The target was a DUF4348 domain-containing protein from Flavobacterium: MKKYFLMFFVLIASLSSASYAQNTKTTVEDFNIFFDKFNSDSKFQVSRVIFPLKYQVNNEDFELTDYTMSKDKYKVLTLNRKSDEKYLKRTLSIKKHKATLQQRGLDNGIYVDYIFELKDNKWFLKTWIDQST

The starting antibody Fv, numbered sequentially along each chain, was: VH: EVQLQESGPSLVKPSQTLSLTCSVTGDSTLFFISSWIRKFPGNKLEYMGYIRFWVITYYHPSLKSRISITRDTSKNQHYLQLSSVTTEDTATYYCANDLIPYWGEGTLVTVSA VL: DIVLTQSPATLSVTPGDSVSLSCRASQSVSKYLHWYQQKSHESPRLLIKYASKRFSGIPSRFSGSGSGTDFTLSINSVETEDFGMYFCQQLRKSPFTFGGGTKLEIK

Computed backbone of the complex, before any changes:
């Protein structure tokens, strides 16, 4: 009776301590909320791109070639437009520090990976890799 | 449904610059690769080049010194400029979107004095 | 440049016949070969992509085969709307060249 009561009390204290610590931490930005705003607010999008933006694109011989883009040459992306789903399928993979949005053509050669990185509890577009044919 | 339409002059004088516009309409405005193709008299097709994203271009080597392909995504348009034309540039010009294989209706451009 | 040679230049058939159109590349293009149809006063229409994949909405009587240097477009039981020009295009290496075409015409 006393041993179980003490173990139960210690377990409750441990759970309360973990819960309390979780409640006082800065919240990690939710990717889906970030992504909706990223696609709807151009100033927000630019603020969440890592510049100089490094990216890769296939050349005409199917060799990945490295490029960089300065902030002043960046053009806003829209990566959640529903009408595009007639021509491509999107697959989102969200991991602890990395998210990948894959775009694959349904009846075309679209093949692009957009890679996001979690830094300081905020999501950023880090790069993309365009292997489209 | 996506549609492409070429517009511009049908007659150009030798040594001038040929300028064509491709207008894209429809529910989707995917402009991954925007390209130009021409068909000569005698049914020979030539892939002239493309623009990928905003700045990455490819041009046919024989045209590289006198071709420019650009686009304006806010207007859903892309453009062909071909400088120093000769009668050998007489052709039907098509715009296309190679990732989404739609072709425009084509426009005949005659280069004649 | 990769040269695509299409044969025959002209193919005369009766509706209902089955036909094969050849495209031969001067060097390997793997499967990066498309087939187009162009009727009089129309723009080209994509039929087959990547040697063998039928584009959406293309009738099942059209099929493509081959890889490397030798490619075939087959039309099973030609219909009256099938008459016109047929072109192959390679997308393996720049410049992305076209074949000279095959004219499919009524006998």
């Amino acid at each position: 009776m006393k041993k179980y009561f003490l173990m139960f009390f210690v377990l409750i204290a441990s759970l309360s301590s973990a819960s309390y610590a979780q409640n006082t931490k800065t919240t990690v930005e939710d990717f889906n909320i970030f992504f909706d705003k990223f696609n709807s607010d151009s100033k927000f999008q630019v603020s969440r791109v890592i510049f100089p933006l490094k990216y890769q694109v296939n050349n005409e011989d199917f060799e990945l070639t490295d490029y960089t883009m300065s902030k002043d040459k960046y053009k806003v992306l829209t990566l959640n437009r529903k009408s595009d789903e007639k021509y491509l399928k999107r697959t989102l993979s969200i991991k602890k520090h990395k998210a990948t949005l894959q775009q694959r053509g349904l009846d075309n050669g679209i093949y692009v990976d957009y890679i996001f990185e979690l830094k300081d509890n905020k999501w950023f577009l880090k790069t993309w890799i365009d292997q489209s044919t | 449904e996506v549609q492409l339409q070429e517009s511009g002059p049908s007659l150009v004088k030798p040594s001038q610059t040929l300028s064509l516009t491709c207008s894209v309409t429809g529910d989707s405005t995917l402009f991954f690769i925007s390209s130009w193709i021409r068909k000569f008299p005698g049914n020979k097709l030539e892939y002239m080049g493309y623009i990928r994203f905003w700045v990455i271009t490819y041009y046919h080597p024989s045209l590289k010194s006198r071709i420019s392909i650009t686009r304006d995504t806010s207007k859903n348009q892309h453009y062909l400029q071909l400088s120093s034309v000769t009668t050998e540039d007489t052709a039907t010009y098509y715009c296309a979107n190679d990732l989404i294989p739609y072709w425009g209706e084509g426009t005949l451009v005659t280069v004649s004095a | 440049d990769i040269v695509l040679t299409q044969s025959p230049a002209t193919l005369s058939v009766t509706p209902g016949d089955s036909v094969s159109l050849s495209c031969r590349a001067s060097q390997s293009v793997s499967k990066y070969l498309h087939w187009y149809q162009q009727k009089s006063h129309e723009s080209p229409r994509l039929l087959i992509k990547y040697a063998s994949k039928r584009f959406s909405g293309i009738p099942s009587r059209f099929s493509g085969s081959g890889s490397g240097t030798d490619f075939t477009l087959s039309i099973n039981s030609v219909e009256t709307e099938d008459f016109g020009m047929y072109f192959c295009q390679q997308l393996r290496k720049s410049p992305f060249t076209f074949g000279g075409g095959t004219k499919l015409e009524i006998k």

All structures and mutation effects described here were computed, not measured in the laboratory.

In round 1, VH W54R was predicted to destabilize the complex severely. In CDR-H2, the tryptophan had rested against target Met69, Lys75, Leu77 and Trp128. With arginine the antibody could not be placed reliably, suggesting that this largely hydrophobic patch needed a broad ring. The starting design remained the current lead.

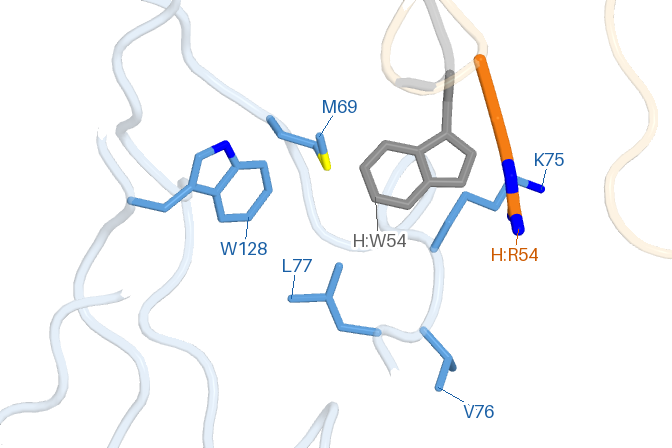
VH W54R, with the old side chain gray, the new one orange, and target Met69, Lys75, Leu77 and Trp128 blue. Here and below, any dashes link polar atoms that lie close in one sampled model; a bond that most other predictions lack is treated as absent in the text.

Round 2 paired VL S94G and F96Y in CDR-L3 and gave a better predicted binder. Both original residues had lain against target Glu60. VL Tyr96 kept that contact and added a hydrogen bond to the glutamate's backbone, while the backbone of VL Gly94 bonded to target Asp61. Either bond could have contributed, and both mutations were carried forward.

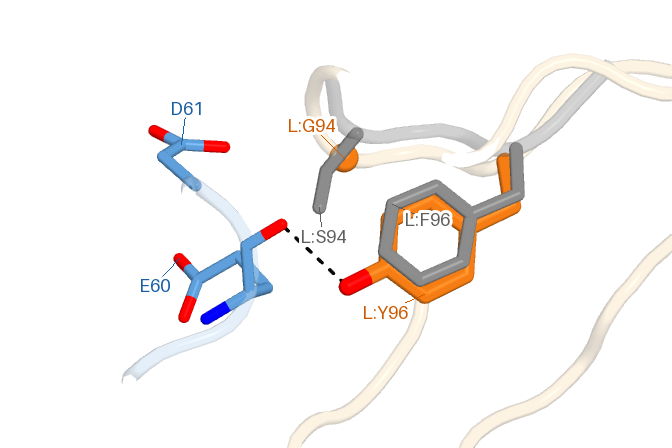
VL S94G and F96Y beside target Glu60 and Asp61.

VL S56R, in round 3, was expected to reduce affinity and was dropped. This CDR-L2 position traded packing and a backbone hydrogen bond with target Asp107 for a salt bridge to it. Elsewhere, VH Asp27 lost its bridge to target Lys86. The new charge pair apparently did not repay these losses.

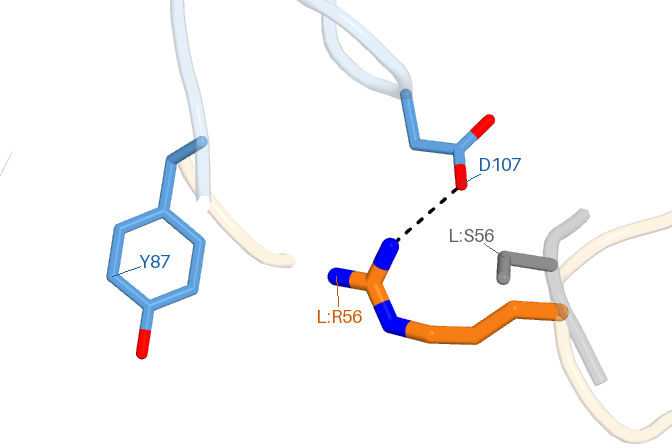
VL S56R near target Tyr87 and Asp107.

With VH T29D in round 4, the antibody was predicted to bind more tightly and became the current lead. The CDR-H1 threonine had touched target Arg81 and hydrogen-bonded to target Asp84. Aspartate gave up that bond but formed a salt bridge with the arginine, plausibly a better match for a positive neighbor. VL Lys53 also gained a bridge to target Asp107.

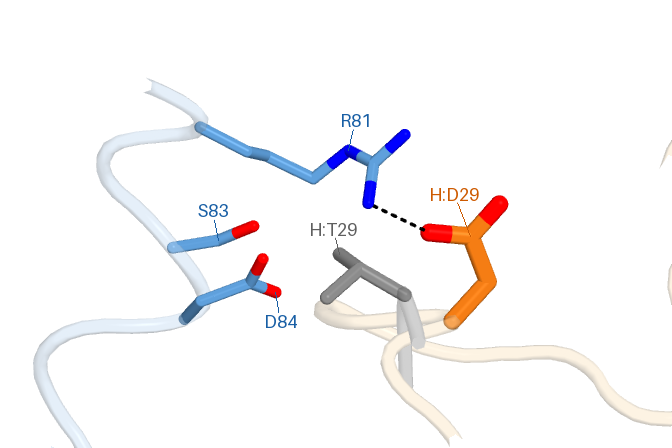
VH T29D with target Arg81, Ser83 and Asp84.

Round 5 tested VH I56M, which was expected to hurt and was not kept. In CDR-H2, isoleucine had contacted target Tyr55, Val57 and Tyr67, whereas methionine reached only the latter two. Both side chains are hydrophobic, so the branched shape probably mattered.

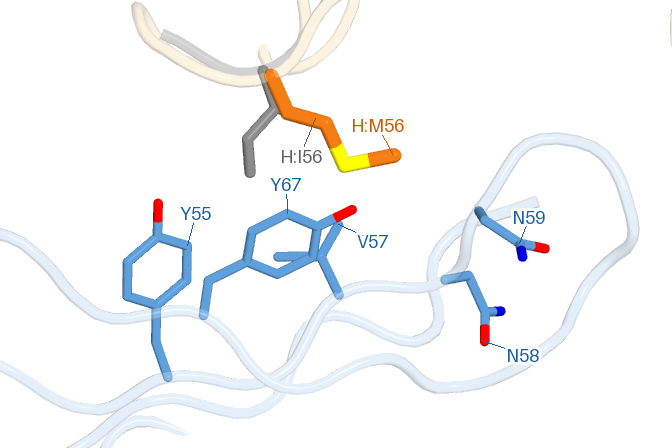
VH I56M among target Tyr55, Val57 and Tyr67.

Combining VH W54L and Y58N in round 6 produced a far poorer predicted binder, which was discarded. VH Trp54 had spanned target Met69, Tyr74, Lys75 and Leu77 and bonded to the backbone of target Lys73; leucine retained only the Lys75 contact. VH Asn58 replaced packing against target Glu60 with a hydrogen bond. Losing the tryptophan was a likely cause, given round 1, although these mutations were not tested separately.

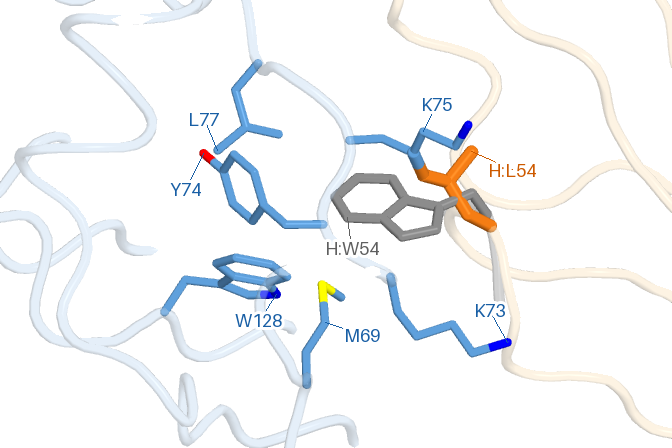
VH W54L facing target Met69, Lys73, Tyr74, Lys75 and Leu77.

In round 7, VH F53K with W54E was predicted to destabilize the complex greatly, and the current lead stood. VH Phe53 had leaned on target Trp128 and Asp130, while lysine merely grazed target Lys75. VH Glu54 left the tryptophan's patch for target Tyr55 and Trp128 and sat near target Asp130. Charge repulsion probably compounded the loss of two aromatic rings.

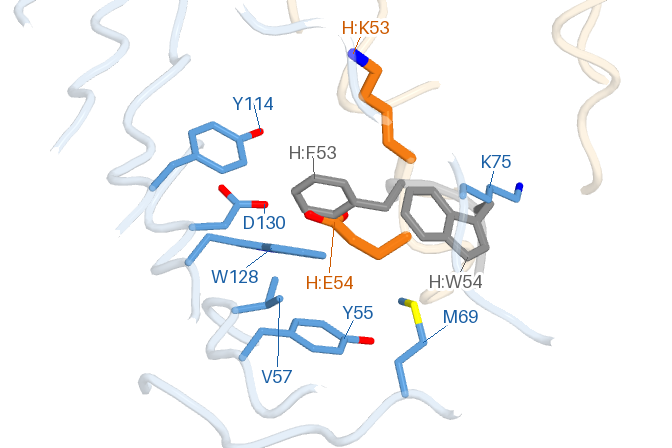
VH F53K and W54E with target Tyr55, Lys75, Trp128 and Asp130.

Round 8 introduced VH I33R, which was expected to enhance affinity substantially and joined the current lead. The CDR-H1 isoleucine had made no lasting contact, but arginine hydrogen-bonded to the backbone of target Thr133, presumably thanks to its length and polar tip. VH Phe32 also gained contact with target Ser132, and VH Leu99 with target Asn108, although the salt bridge from VH Asp29 was lost.

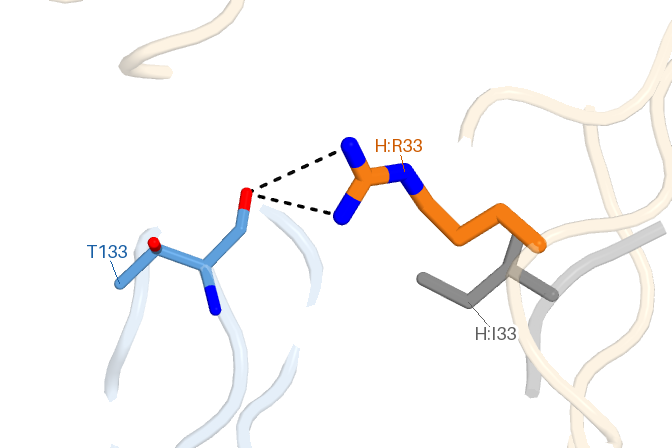
VH I33R beside target Thr133.

The round 9 variant, VH L99P, was predicted to bind more weakly and was set aside. In CDR-H3, proline preserved leucine's contacts with target Asn108 and Ile110 but missed target Tyr87. Its compact ring was probably too short to span all three.

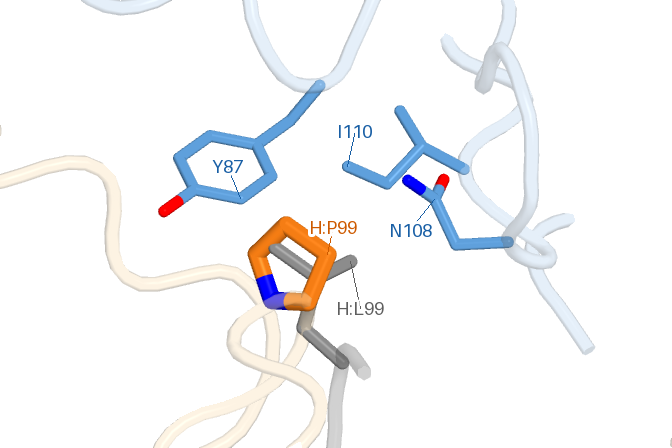
VH L99P among target Tyr87, Asn108 and Ile110.

VH Y50I and VL Y96L, made together in round 10, were expected to hurt badly, and neither was kept. Each tyrosine had pressed against target Glu60 and hydrogen-bonded to its backbone. The aliphatic replacements, lacking both ring and hydroxyl, held no stable contact, and the antibody shifted on the target. The tyrosine pair thus appeared to anchor its orientation.

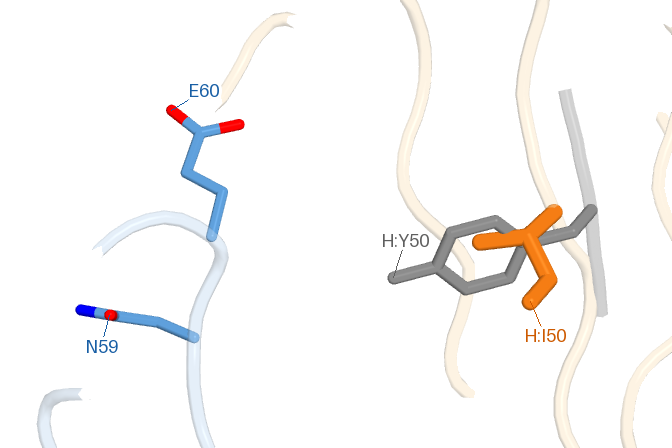
VH Y50I near target Asn59 and Glu60.

Round 11 combined VH G26S and F53M and yielded a poorer predicted binder than the current lead, which stayed. Serine lost glycine's marginal contact with target Lys86. Phenylalanine had covered target Val57, Trp128 and Asp130, but methionine met only Trp128. That smaller footprint may explain the result, though the serine's share was unknown.

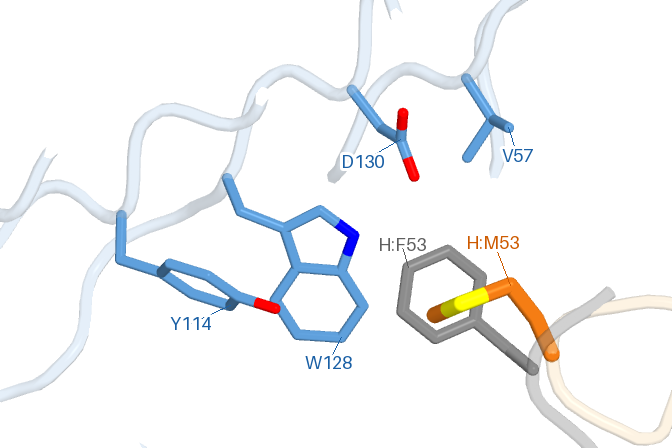
VH F53M with target Val57, Trp128 and Asp130.

In round 12, VH D27T was expected to reduce affinity and was rejected. The CDR-H1 aspartate had packed against and hydrogen-bonded to target Tyr87, whereas threonine only brushed target Asp84. VH Ser28 and Leu30 lost contacts too, suggesting a disturbance along the loop.

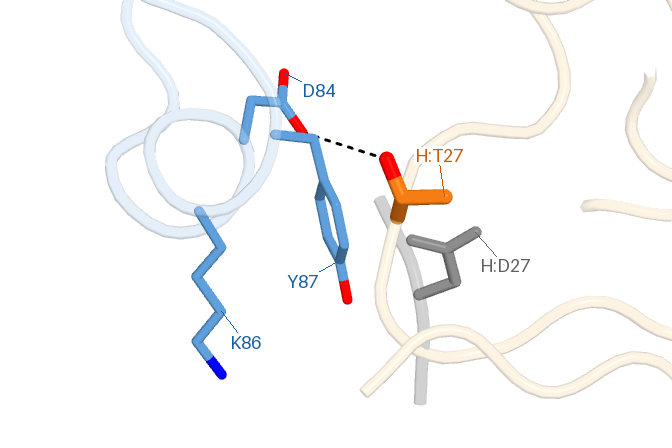
VH D27T near target Asp84, Lys86 and Tyr87.

Weaker binding was predicted for VL Y96H in round 13, so tyrosine stayed. Histidine lost the hydrogen bond to the backbone of target Glu60 and scarcely reached that residue. Although aromatic and polar, it was probably too short.

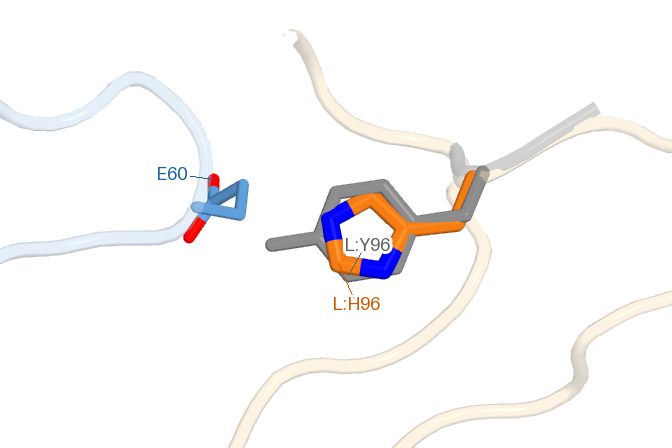
VL Y96H beside target Glu60.

Round 14 tried VL L91Y, which left predicted affinity about the same and was not adopted. In CDR-L3, tyrosine turned a glancing contact with target Phe62 into fuller packing. However, VL Tyr50 lost its hold on target Asn108 and Gly109, perhaps canceling the gain.

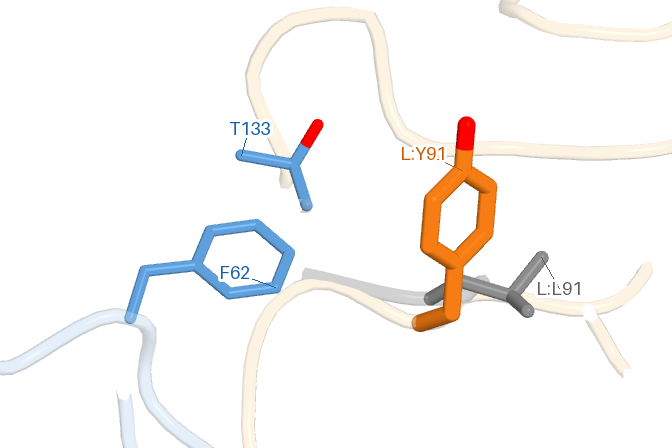
VL L91Y with target Phe62 and Thr133.

In round 15, VL Y32W was expected neither to help nor to hurt, and the current lead was retained. Either ring at this CDR-L1 position lay against target Phe62 and Thr133, so the extra bulk seemed to add nothing.

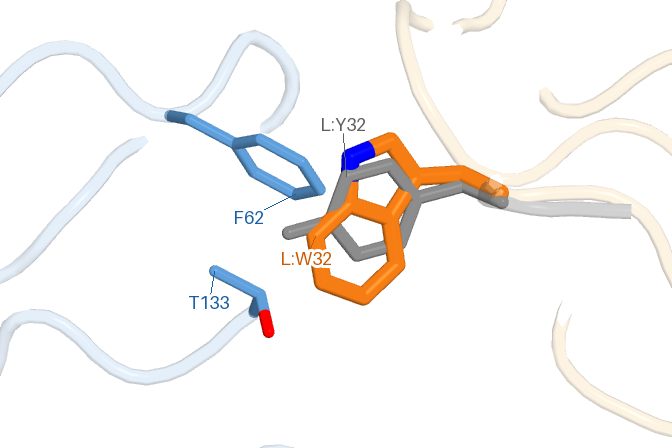
VL Y32W against target Phe62 and Thr133.

The best design overall, a far better predicted binder than the start, came from round 8 and carried VH T29D and I33R with VL S94G and F96Y: VH: EVQLQESGPSLVKPSQTLSLTCSVTGDSDLFFRSSWIRKFPGNKLEYMGYIRFWVITYYHPSLKSRISITRDTSKNQHYLQLSSVTTEDTATYYCANDLIPYWGEGTLVTVSA VL: DIVLTQSPATLSVTPGDSVSLSCRASQSVSKYLHWYQQKSHESPRLLIKYASKRFSGIPSRFSGSGSGTDFTLSINSVETEDFGMYFCQQLRKGPYTFGGGTKLEIK

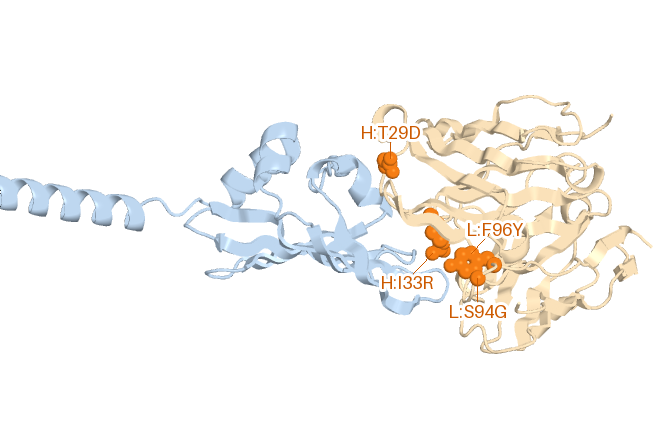
The final complex, with the target pale blue, the antibody pale orange and the mutated side chains as orange spheres.

Against this target, the predictions favored a hydrophobic core in CDR-H2: tryptophan at VH 54 over the patch around target Met69 and Leu77, branched isoleucine at VH 56, and probably an aromatic ring at VH 53. In CDR-H3, they preferred leucine at VH 99, long enough to reach target Tyr87.

Around that core, they favored hydrogen bonds to the target's backbone. Arginine at VH 33 brought the largest gain, tyrosines at VH 50 and VL 96 held target Glu60, and glycine at VL 94 accompanied a gain nearby. Aspartates suited VH 27 and 29, beside target Tyr87 and Arg81 respectively.

The predictions argued against charged or smaller replacements for the CDR-H2 rings, shorter side chains at VL 96, and exchanging VL Ser56 for arginine, even with a new salt bridge. Extra aromatic bulk near target Phe62 was tolerated but brought no expected benefit.